Client: Which surface of BolA-like protein 3, from Heterotrichida, does this minibinder cover?

The target sequence is: MALRIFRLVRSFSIELRVIEKIKKNLDDNAKIDVVDLSGGCGAMLQIKVSSDKFKGLTVVQQHRLVNKCIEGEDLHGFRLETSSLS

The starting binder is: NEEEEEIIEVIKLLKKLAKKDPELLVRFFLRFEKAFKEQKADEEEDRLFFEIFKEVFLKAIKKKKKKNQ

Co-folded model of the target and the binder:
């Protein structure tokens, strides 16, 4: 049964789309890491974004920018972690 | 079919993003390799699918190396 493989491919698809949208809409140089917390189902993602565009912004403002970048994706749930580039 | 189309689209998107960020190729491959090891090819169908996916991914990497020459 290839069910586990398809979940992996779907998780990669979601990850790459999130990366594309953040690079396109926020910062092409952003460092982005997406982890599926739900074991490949895509029900809960951890999205970590580091960008120079976050300098001087509060965490709430940073999260608002990321939310705008990905609002077109059909995500069931996700958690954001944002930081300035180090 | 839908599964093959999704794999093709993932590979296309990965290639697009990797042009500016080659680290993505390494990240994607390592996660794929980890998933393959964890399954230990318990089912022949899953093992065959992994080998096909691996071959497509390696062709994408070789195409990039050839362009640099």
């Amino acid at each position: 049964m290839a069910l586990r493989i398809f979940r992996l491919v779907r998780s990669f698809s979601i990850e790459l789309r999130v990366i594309e949208k953040i690079k396109k809409n926020l910062d092409d140089n952003a460092k982005i890491d997406v982890v599926d917390l739900s074991g490949g189902c895509g029900a809960m993602l951890q999205i970590k974004v580091s960008s120079d565009k976050f300098k001087g912004l509060t965490v709430v403002q940073q999260h608002r920018l990321v939310n705008k970048c990905i609002e077109g994706e059909d995500l069931h749930g996700f958690r954001l972690e944002t930081s300035s580039l180090s | 079919n839908e599964e093959e189309e999704e794999i093709i689209e993932v590979i296309k998107l990965l290639k697009k993003l990797a042009k500016k960020d080659p680290e993505l190729l390494v990240r994607f491959f390592l996660r794929f390799e980890k998933a393959f090891k964890e399954q230990k090819a318990d089912e022949e169908e899953d093992r065959l699918f992994f080998e096909i996916f691996k071959e497509v991914f390696l062709k994408a990497i070789k195409k990039k190396k050839k362009k640099n020459q």

Consultant: Its three helices cover the target's helical N-terminal region, from the hydrophobic I5, F6, L8, V9, F12 and L16 to the charged E20 and K23. Every structure and binding effect discussed here is computed rather than measured.

Client: Each variant is compared with the parent sequence, the best binder so far. What about E to Y at position 6, where the glutamate touches target V9?

Consultant: That is expected to help greatly, and Y6 joins the parent sequence. The ring lies against target F6 and R10, probably covering them better than glutamate can. Binder E9 also gains a hydrogen bond to target S13 and a salt bridge to R17.

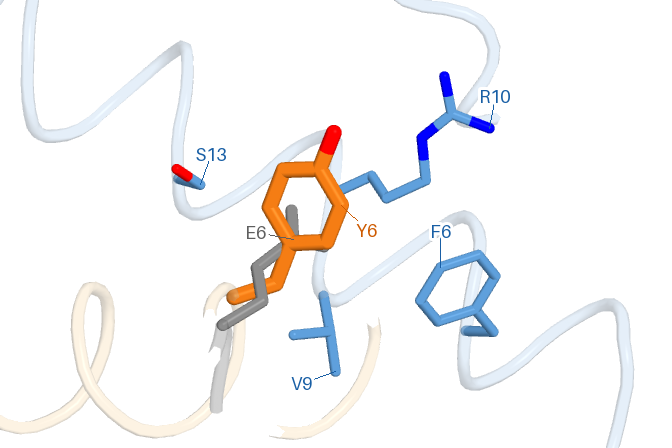
E to Y at position 6 beside target F6 and R10, with the old side chain gray, the new one orange and target residues blue. The close-ups each come from a single predicted structure, whose polar contacts are dashed; the description keeps to bonds found in a majority of the models.

Client: And K to Y at position 20 with Q to M at position 39? The lysine pairs with target D28, and the glutamine meets target A2, R4 and I5.

Consultant: Together they make a poorer predicted binder. The tyrosine touches target K23 and D28, while the methionine meets target R4 and L8. Losing the salt bridge may matter, but the two effects cannot be separated.

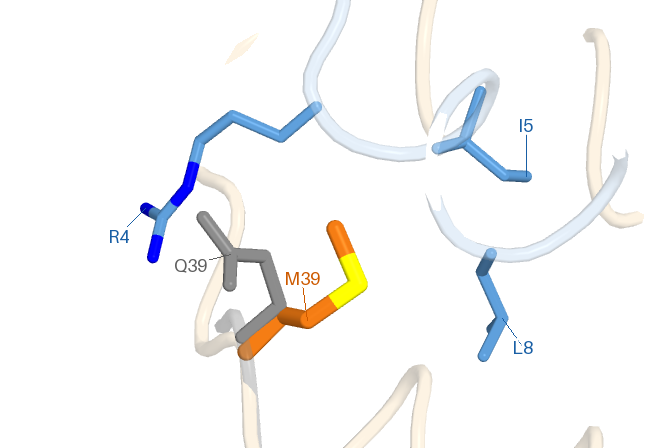
Q to M at position 39 near target R4, I5 and L8, with the old binder overlaid on the new pose.

Client: What of Y to V at position 6 with K to I at position 20? The tyrosine covers target F6 and R10, and the lysine bridges to target D28.

Consultant: This is predicted to impair binding severely. Valine reaches only target V9, and isoleucine only target K23. Giving up both the ring and the charge pair is the likely cost.

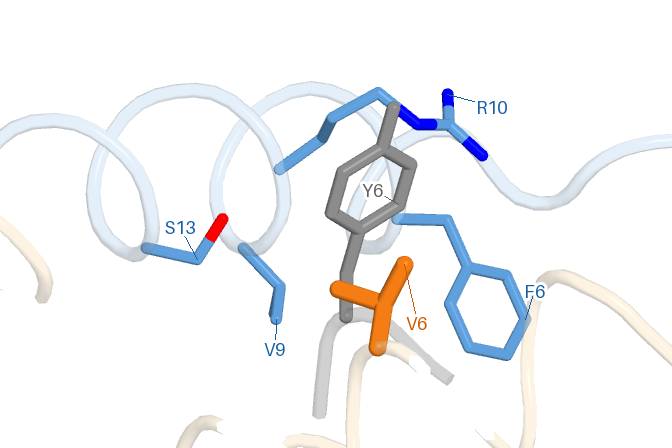
Y to V at position 6 beside target F6, V9 and R10.

Client: Suppose Y to L at position 6, again beside target F6 and R10, comes with E to P at position 43, which grazes target M1 and A2?

Consultant: The pair is expected to hurt. Leucine touches target V9 and R10 but misses F6, and proline has no lasting contact. The missing ring is a plausible cause, though proline could also strain the binder's loop.

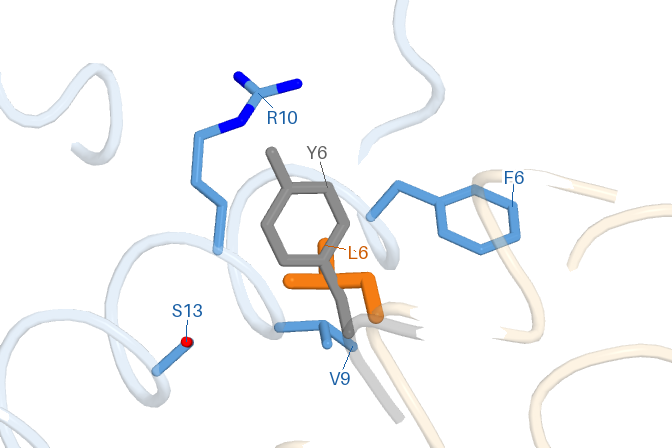
Y to L at position 6 beside target F6, V9 and R10.

Client: How does L to F at position 14 fare? That leucine rests against target L16.

Consultant: It is a poorer predicted binder. Phenylalanine still meets target L16, but binder R27 loses its hydrogen bond to the backbone of target I32. The extra bulk may shift the fit.

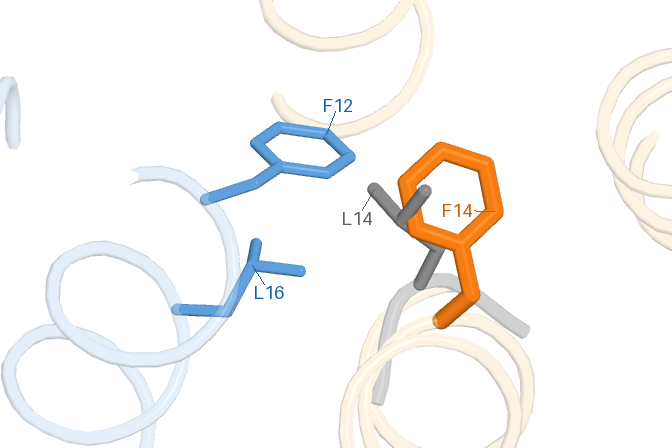
L to F at position 14 beside target F12 and L16.

Client: And V to A at position 10, which sits against target F12 and S13?

Consultant: That is expected to hurt badly. Alanine keeps target S13 but loses F12, suggesting that valine's branches fill a space a lone methyl group cannot.

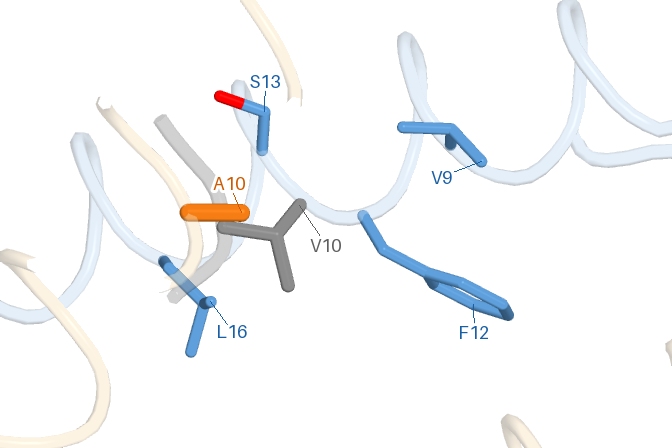
V to A at position 10 among target V9, F12, S13 and L16.

Client: Binder K16 forms a salt bridge with target E20. What does K to E at position 16 do?

Consultant: It gives a far poorer predicted binder. The new glutamate lies close to target E20, presumably turning attraction into repulsion.

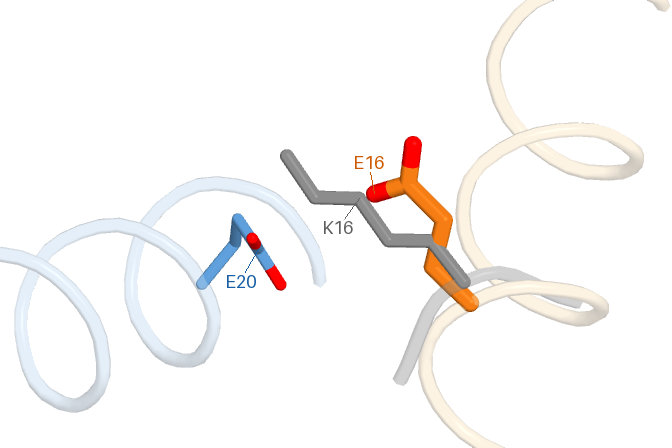
K to E at position 16 beside target E20.

Client: What about F to W at position 36, which contacts target I5?

Consultant: Predicted binding is about the same, and the parent sequence keeps phenylalanine. Tryptophan only brushes target I5, so its larger ring seems to add nothing useful.

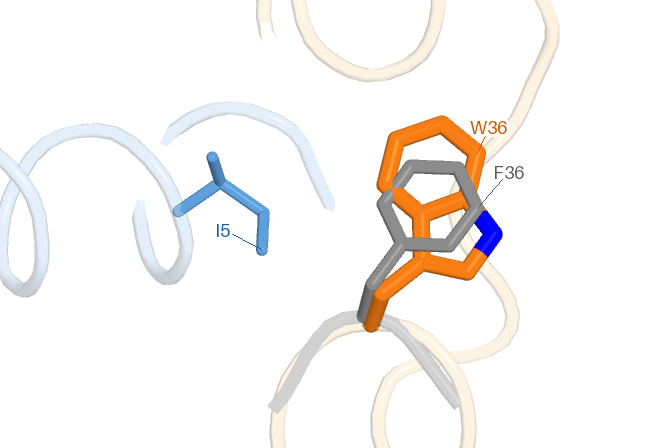
F to W at position 36 beside target I5.

Client: And A to K at position 35? The alanine scarcely reaches target I5 and L8.

Consultant: This is predicted to improve binding, and K35 is carried forward. Lysine lies along target L8 and forms a salt bridge with target E15. Its long hydrocarbon stem and charged tip probably suit this border between hydrophobic and acidic surface.

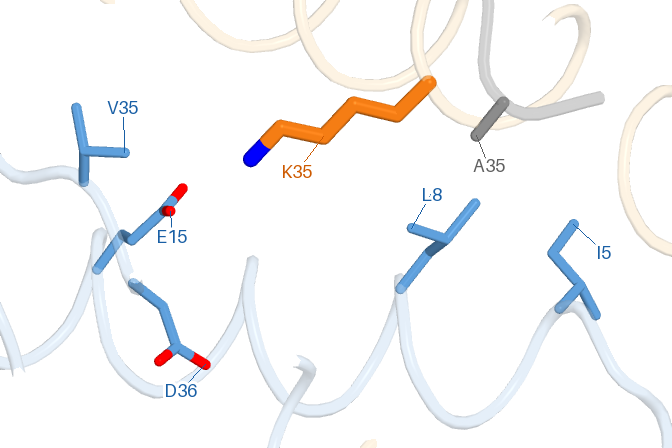
A to K at position 35 near target L8, E15 and D36.

Client: What happens with I to D at position 52, which has no consistent target contact?

Consultant: Little difference is expected, and the change is not kept. Aspartate also stays clear of the target, which may explain why such different chemistry is tolerated.

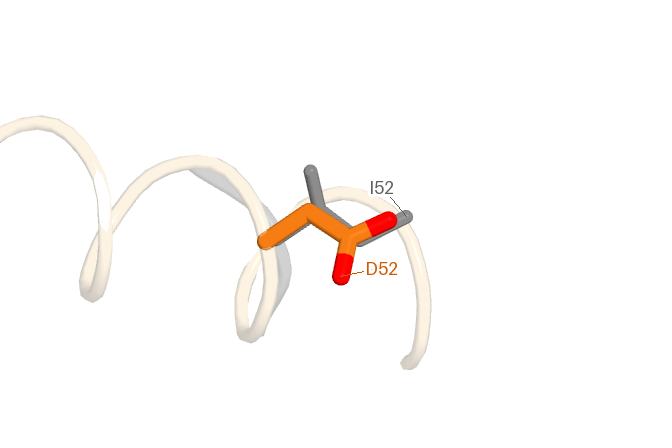
I to D at position 52, with no target residue close enough to show.

Client: Binder L13 touches target L16, R17 and E20. How about L to R at position 13?

Consultant: It is predicted to impair binding sharply. Arginine keeps those neighbors and adds a salt bridge to target E20, but binder L17 loses target L16 and I19. The new charge pair apparently cannot repay the disturbed hydrophobic packing.

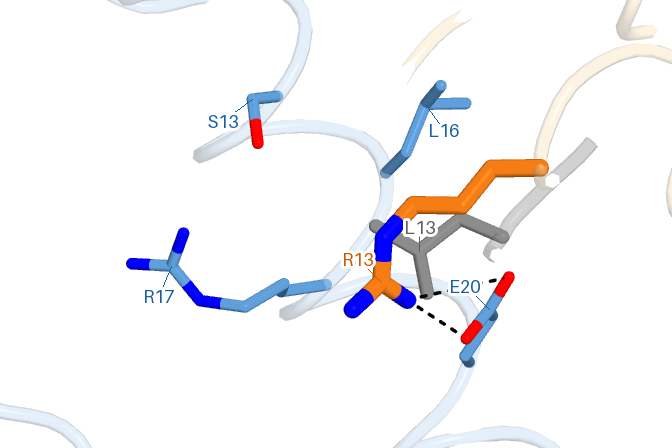
L to R at position 13 beside target L16, R17 and E20.

Client: Consider D to M at position 46 with F to Y at position 53. The aspartate hydrogen-bonds to the backbone of target R4 and I5, and the phenylalanine touches target F12.

Consultant: That variant is a much poorer predicted binder. Neither new residue holds a steady contact. Methionine cannot reproduce the aspartate's hydrogen bonds, and tyrosine's hydroxyl may sit badly in a hydrophobic spot, so either could be responsible.

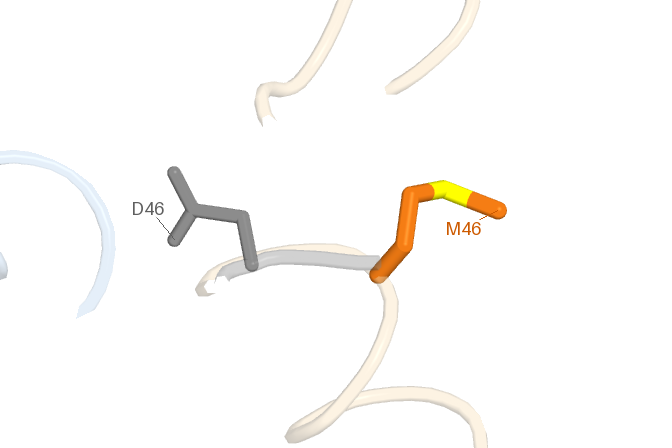
D to M at position 46, with the old binder overlaid on the new pose and no target residue close enough to show.

Client: And F to P at position 50, where the ring meets target I5?

Consultant: It is expected to hurt greatly. Proline loses that contact and, lacking a backbone amide hydrogen, probably disrupts the binder's third helix too.

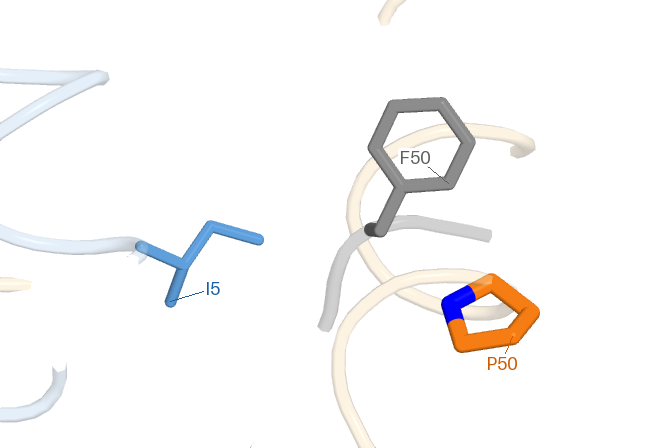
F to P at position 50 near target I5.

Client: What about K to E at position 40, a loop residue that just brushes target R4?

Consultant: Predicted binding hardly moves, so lysine stays. Glutamate only skims target R4 as well, probably too loosely for the reversed charge to count.

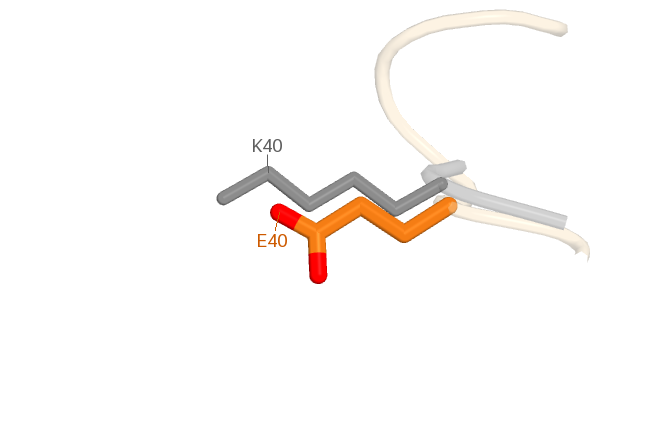
K to E at position 40, with no target residue close enough to show.

Client: How about L to V at position 24 with F to L at position 28? Both old residues touch target I19, and the phenylalanine also reaches target F12, E15, D33 and V34.

Consultant: Together they are expected to help, and both enter the parent sequence. Valine keeps target I19, while leucine keeps target F12, E15 and I19. Binder K16 also regains its salt bridge with target E20, which lapses when K35 arrives. Smaller side chains may let the helices settle better, though neither change can be credited alone.

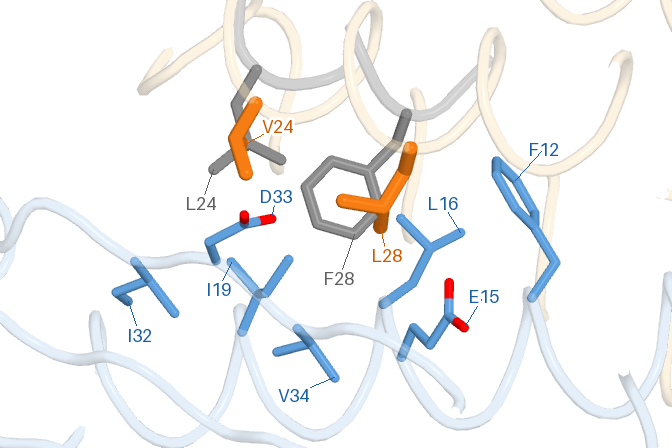
L to V at position 24 and F to L at position 28 near target F12, E15, I19, D33 and V34.

Client: What of D to L at position 46 alone? The aspartate nestles against target L3, R4 and I5, hydrogen-bonding to the backbone of the latter two.

Consultant: This is a far poorer predicted binder. The variant cannot be placed reliably on the target, so its contacts are unknown. Leucine, like methionine, lacks the carboxylate, suggesting that those hydrogen bonds anchor this end of the interface.

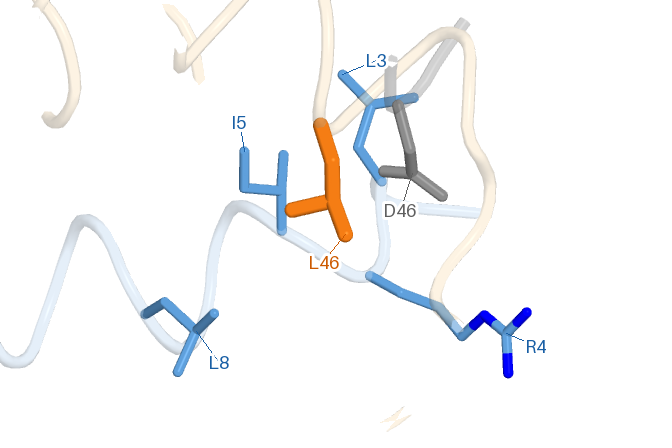
D to L at position 46 near target L3, R4 and I5, with the variant overlaid on the earlier pose.

Client: And E to S at position 43, which now has no stable contact with the target?

Consultant: It is expected to be neutral and is not adopted. Serine makes no lasting contact either, so this loop side chain probably contributes little.

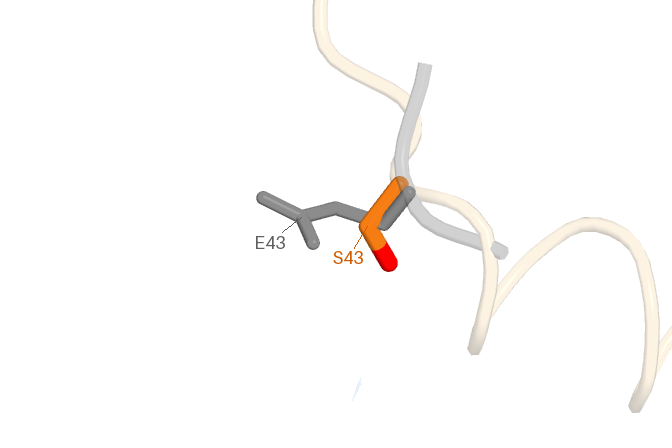
E to S at position 43, with no target residue close enough to show.

Client: Binder F32 sits among target I5, L8, V9 and F12. What does F to V at position 32 do?

Consultant: It is predicted to impair binding severely, and no trustworthy arrangement of the complex emerges. Valine is probably too short to span that hydrophobic patch, and it is also less suited to a helix.

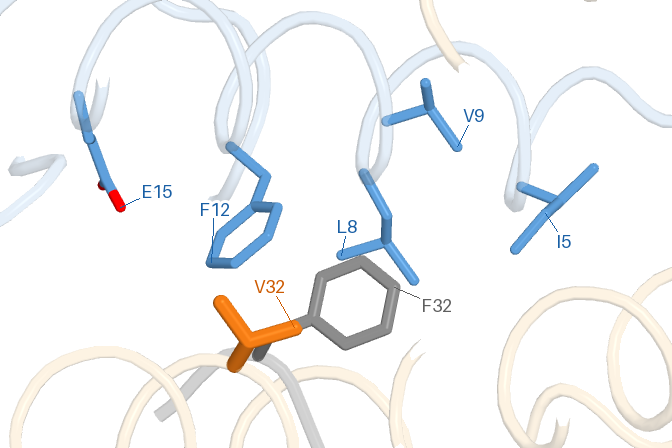
F to V at position 32 among target I5, L8, V9 and F12.

Client: What about E to H at position 3, which leans on target F6?

Consultant: Predicted binding is essentially unchanged, so glutamate stays. Histidine touches target F6 too, suggesting that either side chain can supply this edge contact.

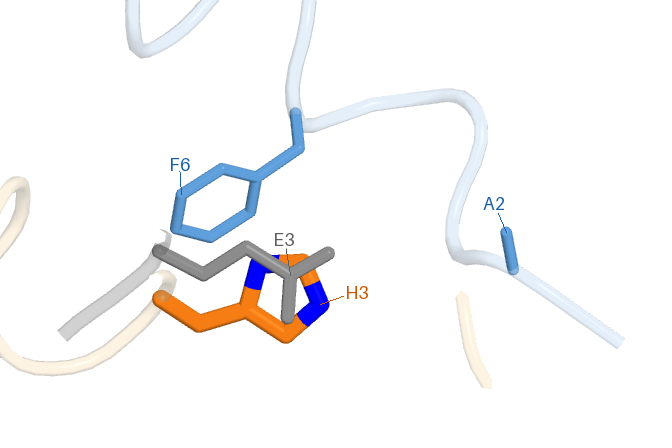
E to H at position 3 near target A2 and F6.

Client: Which design comes out best overall?

Consultant: The best predicted binder is: NEEEEYIIEVIKLLKKLAKKDPEVLVRLFLRFEKKFKEQKADEEEDRLFFEIFKEVFLKAIKKKKKKNQ

It carries E to Y at position 6, L to V at position 24, F to L at position 28 and A to K at position 35. Its interface is modelled with confidence, and it is predicted to bind far better than the start.

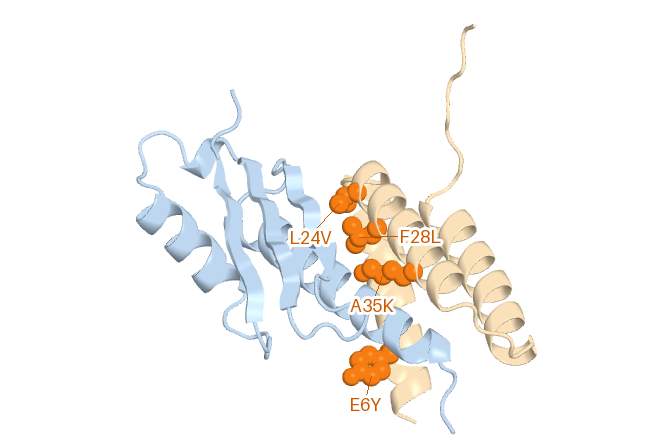
The final complex, with the target pale blue, the binder pale orange and side chains that differ from the start as orange spheres.

Client: So what does this target want from a binder?

Consultant: The predictions favor closely fitted hydrophobic side chains along its helical surface. On the binder's first helix, that means an aromatic Y6 against target F6 and R10, with aliphatic V10, L13 and L14 around target F12 and L16. Binder F32 spans the patch from target I5 to F12, and binder F50 adds cover on I5. The smaller V24 and L28 are favored as a pair. So is a long lysine at position 35, which keeps target L8 in the final model, though its bridge to E15 does not persist.

They also favor two polar anchors: binder D46 at the backbone of target R4 and I5, and a positive K16 facing target E20. Binder K20, opposite target D28, looks worth keeping, though it is never changed alone. Positions 3, 36, 40 and 52 tolerate the replacements discussed, and 43 accepts serine, all without predicted gain. The predictions argue against shrinking positions 10 or 32, enlarging 14, and placing arginine at 13, an acid at 16, a hydrophobic residue at 46 or proline at 50.